The target was a bacterial YgiT-type zinc finger domain-containing protein: MDRLADTEGRIAMKRCYFCKGEIVTKEIRHIHQWGDKIILFEGIPAEVCRQCGEVYFAPDIVEAMDKGTMQAEKAKESVKIPVISYRELVKT

The starting design was an 86-residue minibinder: QPYRNPILANLARRGYRVERIGDDRLRITNRRGQSRDLAFEDAAELRALFSAPAEPGELVRARLVDPDDPNAIIYLTPSGIAFDRQ

Predicted structure:
Amino acid sequence: MDRLADTEGRIAMKRCYFCKGEIVTKEIRHIHQWGDKIILFEGIPAEVCRQCGEVYFAPDIVEAMDKGTMQAEKAKESVKIPVISYRELVKT
Amino acid sequence: QPYRNPILANLARRGYRVERIGDDRLRITNRRGQSRDLAFEDAAELRALFSAPAEPGELVRARLVDPDDPNAIIYLTPSGIAFDRQ
């Protein structure tokens, strides 16, 4: 079966797998969690459904994020994420 | 812990619900309540997804059960849902 879906000579996702809505390609910010690690990836190419908002990645992009997660200590930036316990919320 | 497999754990954190609906079939439901069925070539692969931890970088390949695209392949990954670009 011919996998080429357009005249640009690349294979692209045709329609959303969940709702069959229109897919657009754009760069997103993506929060990945693995165990206790929380990683914010920026500029990740993704296929995004305009109708339902589902996000899909190509396998090479997933591989890059997995490698980046395993090497998170080498990140050049970090952000602070507040941690608030329920106990502190009810303390008066 | 809902899952030992980090692929399933991460999907659950993103709001997906997964359930086995047969020996080689999985139903995945997103936060909007939309469901799709996945077919596995080997029933043992589906059993392992629910019973064994995944290795880092592991991808789980399945066929999307879709009459409009009978050859659609997706990957369940620790980072999210991936489509088959070739």

The site ran from the target's Y17, F18 and K20 loop, across its E54–F57 strand, to W34 and the helix bearing P59 and M70. The binder paired its sixth strand with the backbone of target F57. All structures and binding changes described here are computational predictions rather than observations.

Each step mutated the baseline, meaning the best binder so far.

## Step 1: Position 13

R13→M gave a predicted gain and was carried into the baseline. In the first helix, both arginine and methionine lay against target Q33, while the binder's neighbouring R14 lost a hydrogen bond to target H30. Methionine may offer similar packing without a charge to desolvate, though the contacts do not clearly explain the gain.

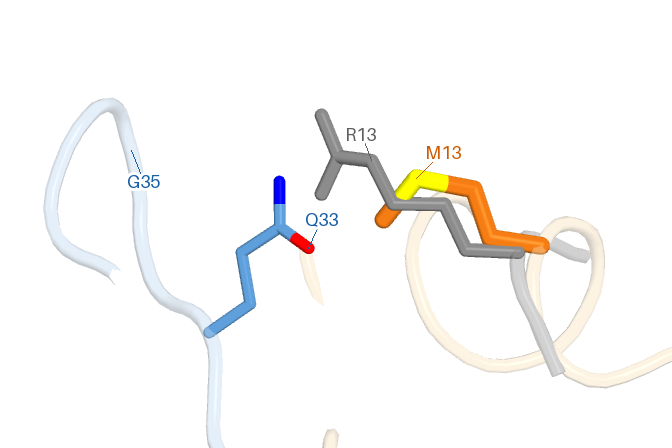
R13→M near target Q33 and G35, with the old side chain gray, the new one orange and target residues blue. These views use one predicted model apiece and draw its polar contacts as dashes; the text follows the consensus of the predictions, so the two can differ.

## Step 2: Positions 54, 56, 83 and 85

With A54→F, P56→D, F83→L and R85→V, the binder was predicted to bind more weakly. Aspartate lost proline's contacts with target W34 and M70. Leucine kept the strand pairing but, of F83's broad packing surface, retained only target Y56. Neither F54 nor V85 found a lasting partner, and the binder shifted.

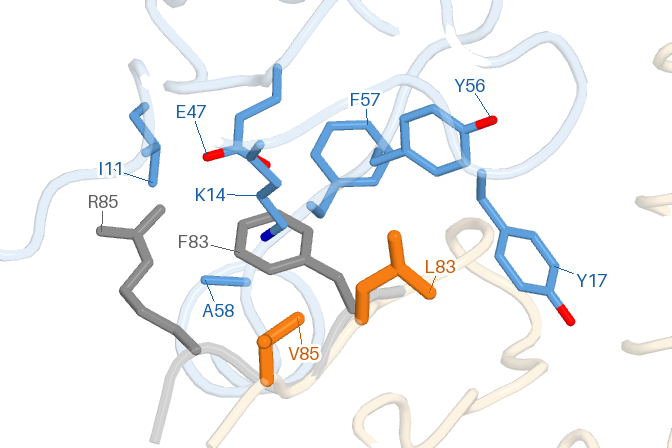
F83→L and R85→V near target Y17, E47 and Y56–A58.

## Step 3: Position 39

A39→V underperformed in silico. Neither side chain at this third-strand position engaged the target, so the contacts leave the loss unexplained.

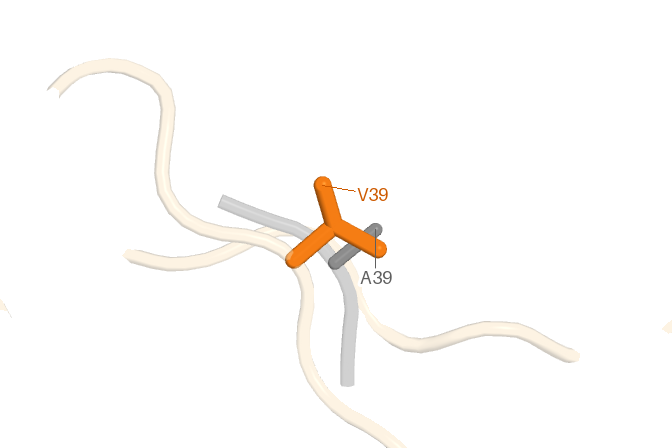
A39→V, with no target residue nearby.

## Step 4: Positions 32, 56, 57 and 78

R32→Q, P56→G, G57→P and P78→E produced a large predicted loss. The original loop prolines had both rested against target W34. Their replacements did not, and binder P6 also left that ring. Uncovering the tryptophan probably cost more than new hydrogen bonds to target C52 and H32 returned, although no mutation was isolated.

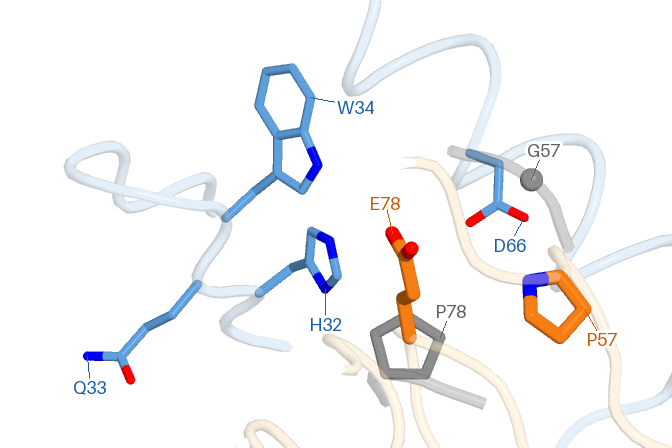
P78→E and G57→P near target H32, W34 and D66.

## Step 5: Positions 56, 59, 64 and 66

The predicted effect of P56→L, L59→R, L64→R and D66→G was strongly negative. L56 kept target W34 and M70 covered, but R59 hardly reached target P59, and glycine erased a salt bridge to target K20. Binder F83 also lost part of its packing. These losses together may have outweighed leucine's wider reach.

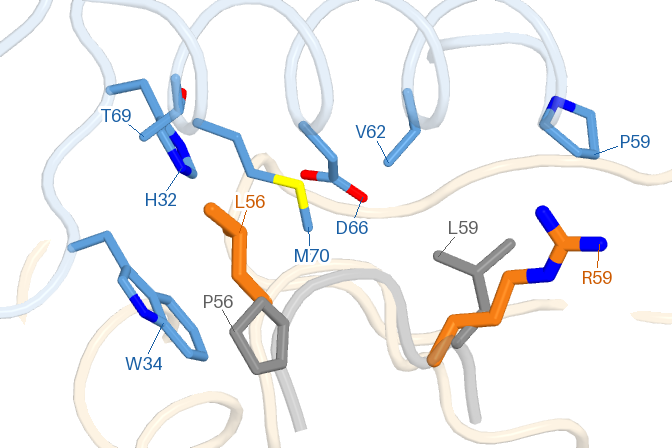
P56→L and L59→R near target W34, P59 and M70.

## Step 6: Positions 6, 32, 57 and 82

Combining P6→F, R32→A, G57→H and A82→W brought a large predicted loss. P6, R32 and A82 had touched target W34, C52 and P59, respectively. The variant could not be placed reliably, so crowding by the larger residues is only a guess.

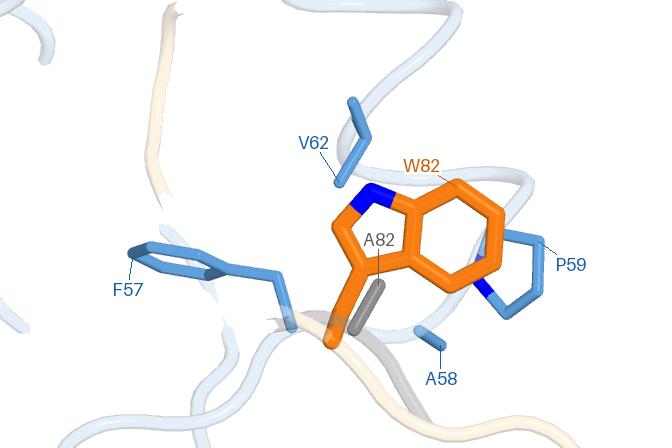
A82→W near target F57–P59 and V62.

## Step 7: Positions 30, 83, 84 and 86

N30→G, F83→M, D84→A and Q86→W underperformed badly in silico. They removed an amide that hydrogen-bonded to target E54 and a ring nestled among target M13, Y17 and Y56. Either could matter, but the modelled complex was too uncertain to show new contacts.

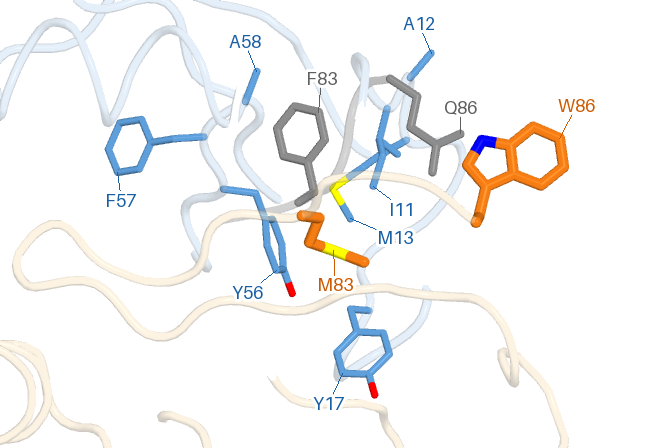
F83→M and Q86→W near target M13, Y17 and Y56.

## Step 8: Position 32

R32→M was predicted to weaken binding. The loop arginine had leaned on target C52, which methionine only grazed. A long, positive side chain may better suit this spot near the acidic target E54.

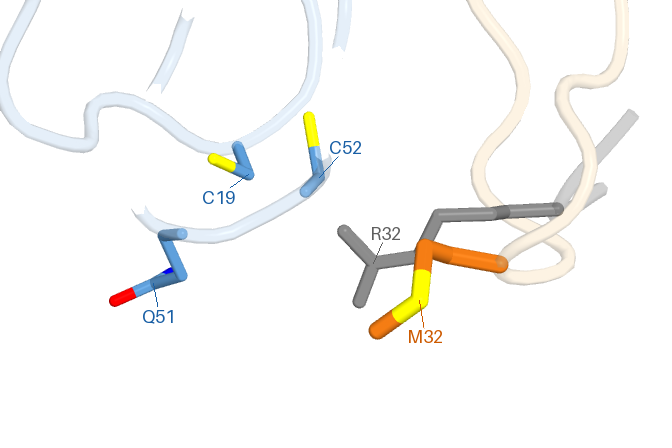
R32→M near target C19, Q51 and C52.

## Step 9: Positions 16, 55, 61 and 68

A large predicted loss followed Y16→F, E55→T, R61→K and D68→N. Phenylalanine preserved packing with target F18 but lacked the hydroxyl that bonded to target E54. Binder N30 lost its bond to that glutamate too, and both salt bridges to target K20 vanished. A new bridge from K61 to target E63 apparently could not compensate.

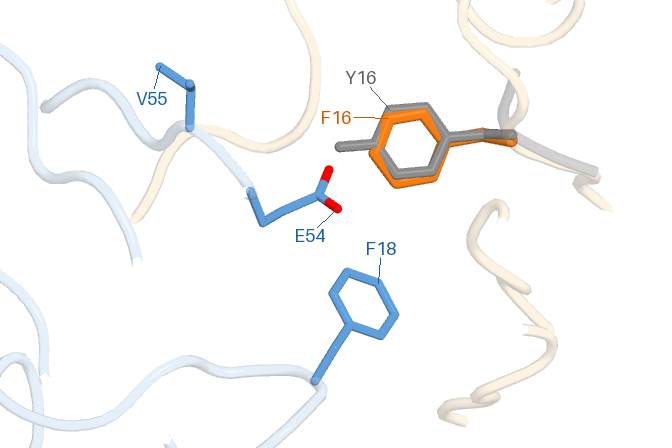
Y16→F near target F18, E54 and V55.

## Step 10: Position 30

With N30→M, the design was predicted to bind much more weakly. From the second strand, methionine touched target F18 and C52 but could not donate asparagine's hydrogen bond to target E54. That carboxylate seems to need a polar partner here more than extra hydrophobic cover.

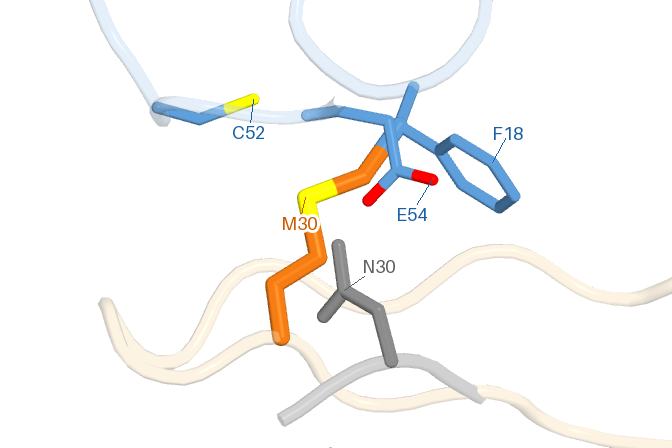
N30→M near target F18, C52 and E54.

## Step 11: Positions 32, 36, 83 and 84

R32→Q, R36→L, F83→L and D84→L had a negative predicted effect. L36 still met target F18 but could not reproduce arginine's hydrogen bonds to the target's Y17–F18 backbone. L83 covered less than phenylalanine had, and Q32 merely brushed target C52, so the cost may have been shared.

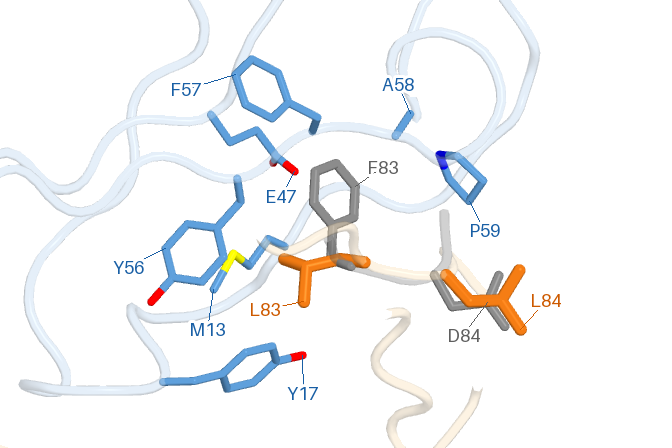
F83→L and D84→L near target M13, Y56 and P59.

## Step 12: Position 82

A82→I underperformed by a wide margin in silico. Alanine had touched target P59, and isoleucine reached target V62 as well, but the binder moved and lost its salt bridges to target K20. A branched side chain on this paired strand may wedge the partners out of alignment.

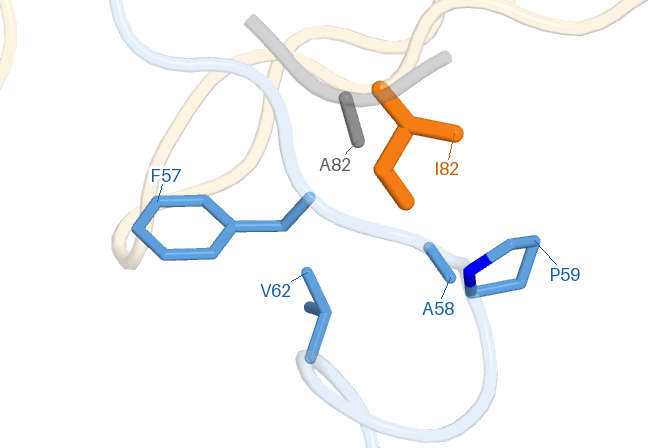
A82→I near target F57–P59 and V62.

## Step 13: Positions 14, 28, 30 and 56

For R14→W, I28→Q, N30→M and P56→G, the predicted loss was large. The old residues had supplied hydrogen bonds to target I31 and E54, and packing against target F18, W34 and M70. No trustworthy arrangement emerged for the variant, though N30→M had already been costly alone.

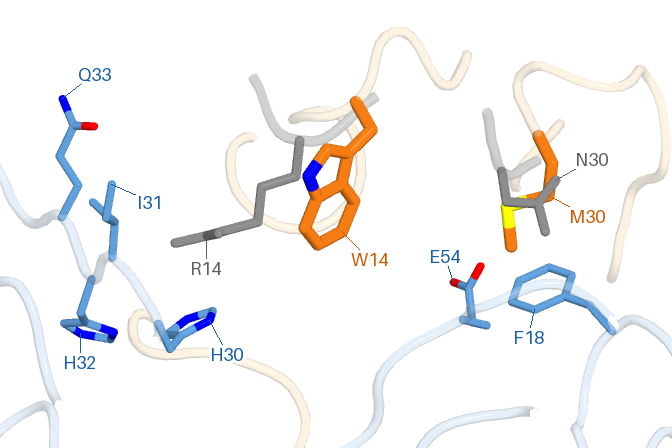
R14→W and N30→M, overlaid on the earlier pose, near target F18, I31 and E54.

## Step 14: Position 16

Y16→N was predicted to bind far more weakly. Tyrosine had combined packing against target F18 with a hydrogen bond to target E54. Asparagine is probably too short to do both, but its contacts could not be modelled with confidence.

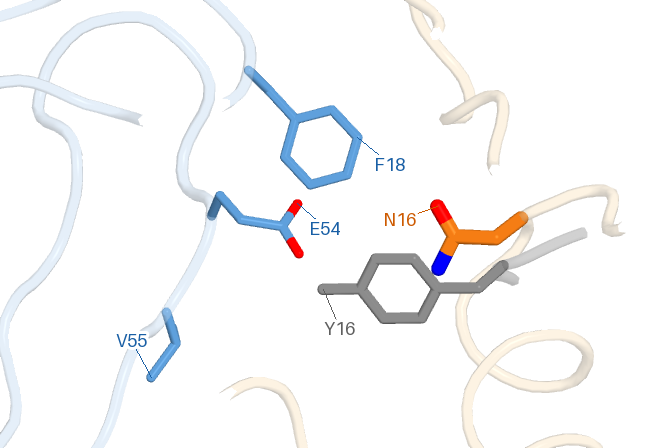
Y16→N near target F18, E54 and V55.

## Step 15: Position 83

F83→L alone gave a predicted loss. Leucine kept the backbone bond to target F57 and touched target Y17 and Y56, but gave up packing with target M13, E47, F57 and A58. The broad aromatic ring appears to fill this surface better.

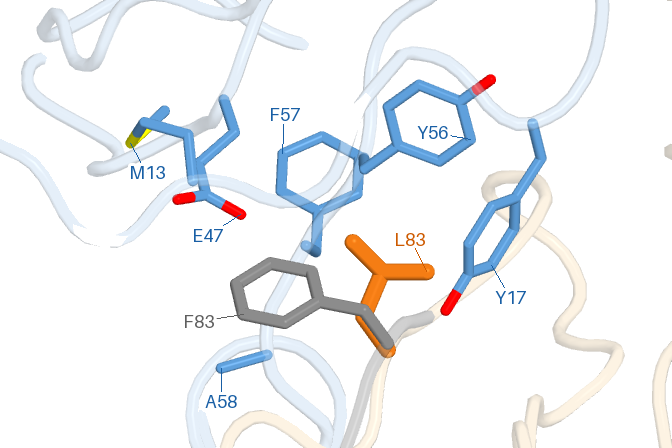
F83→L near target M13, Y17, E47 and Y56–A58.

## Step 16: Position 56

P56→N had a strongly negative predicted effect. The loop residue let go of target W34 and M70, and the binder shifted, breaking its salt bridges to target K20. Proline's rigid, nonpolar ring may help seat this loop, although the combination containing P56→D had suffered less.

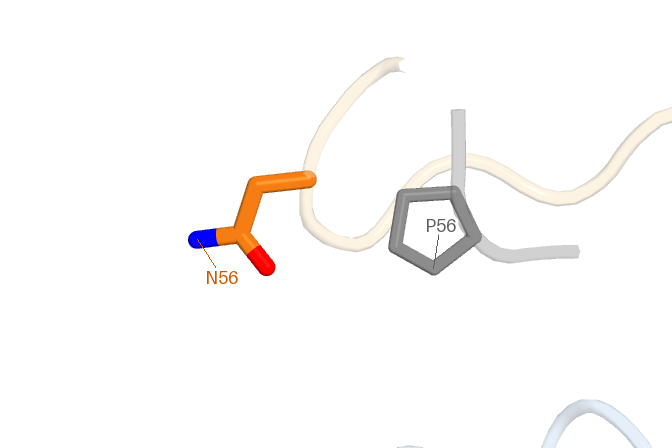
P56→N, with the old binder overlaid on the new pose and no target residue nearby.

## Step 17: Position 81

I81→W led to a large predicted loss. Tryptophan preserved the strand pairing and added a hydrogen bond to target E54, but lost isoleucine's contact with target Y17, while binder I28 parted from target F18. The bulky ring probably disturbed an already snug fit.

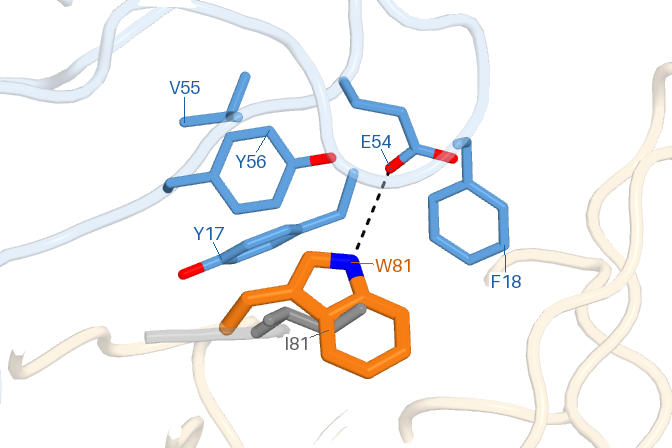
I81→W near target Y17, F18, E54 and Y56.

## Step 18: Positions 18, 39, 42 and 53

V18→I, A39→V, D42→S and P53→E together outperformed the baseline in silico, and all were kept. None of these strand and loop positions held a target contact before or after. An effect on the binder's own fold is possible, but no single mutation can be credited, and A39→V alone had underperformed.

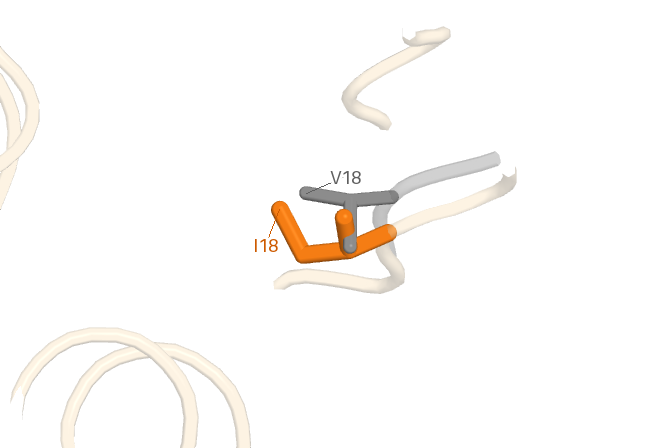
V18→I, with no target residue nearby.

## Step 19: Position 28

With I28→R, predicted binding became much weaker. Isoleucine had only skimmed target F18, whereas arginine formed a salt bridge with target E54. However, the binder moved, its Y16 lost the bond to that glutamate, and its N30 left target F18. The new charge seems to have disrupted an existing network.

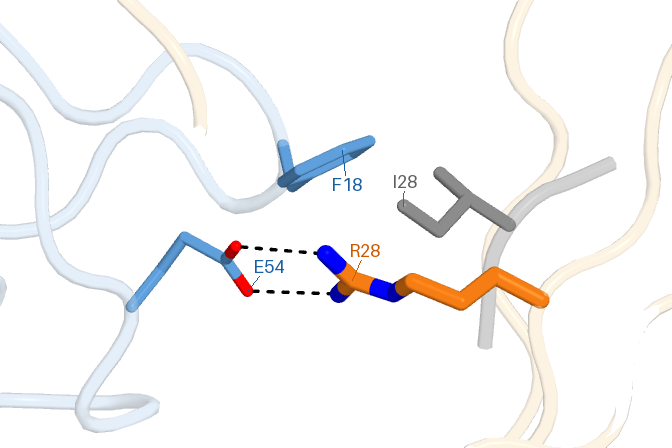
I28→R near target F18 and E54, with the old binder overlaid on the new pose.

## The final design and its lessons

The best design carried R13→M, V18→I, A39→V, D42→S and P53→E, and was predicted to bind much more tightly than the start: QPYRNPILANLAMRGYRIERIGDDRLRITNRRGQSRDLVFESAAELRALFSAEAEPGELVRARLVDPDDPNAIIYLTPSGIAFDRQ

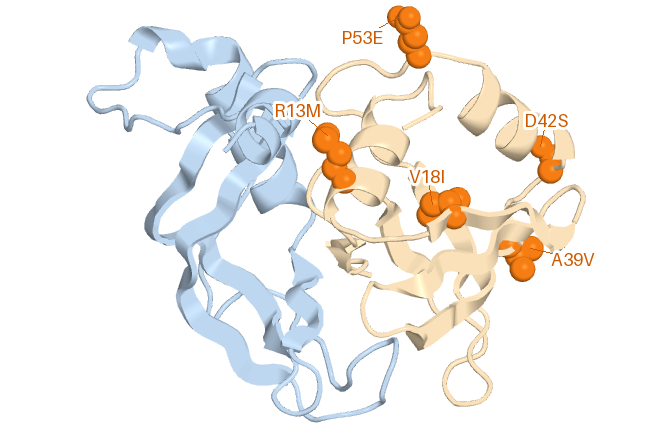
The final complex, with the target pale blue, the binder pale orange and mutated side chains as orange spheres.

The predictions favor a binder strand paired with target F57, carrying a medium-sized aliphatic I81, a small A82 and an aromatic F83. Beside it, they favor Y16 and N30, which cover target F18 while hydrogen-bonding to target E54, and a long R32 against target C52. Target W34 and M70 appear to suit the binder's nonpolar P56. Less direct evidence supports binder P78 against target W34, binder R36 bonding to the target's Y17–F18 backbone, and the binder's acidic D66 and D68 facing target K20.

The predictions disfavor extra bulk at binder positions 81 and 82, smaller side chains at 16 and 83, arginine at 28, and removal of target E54's hydrogen-bond partners. An added contact often came at the expense of existing ones, and the favored designs left these central residues intact.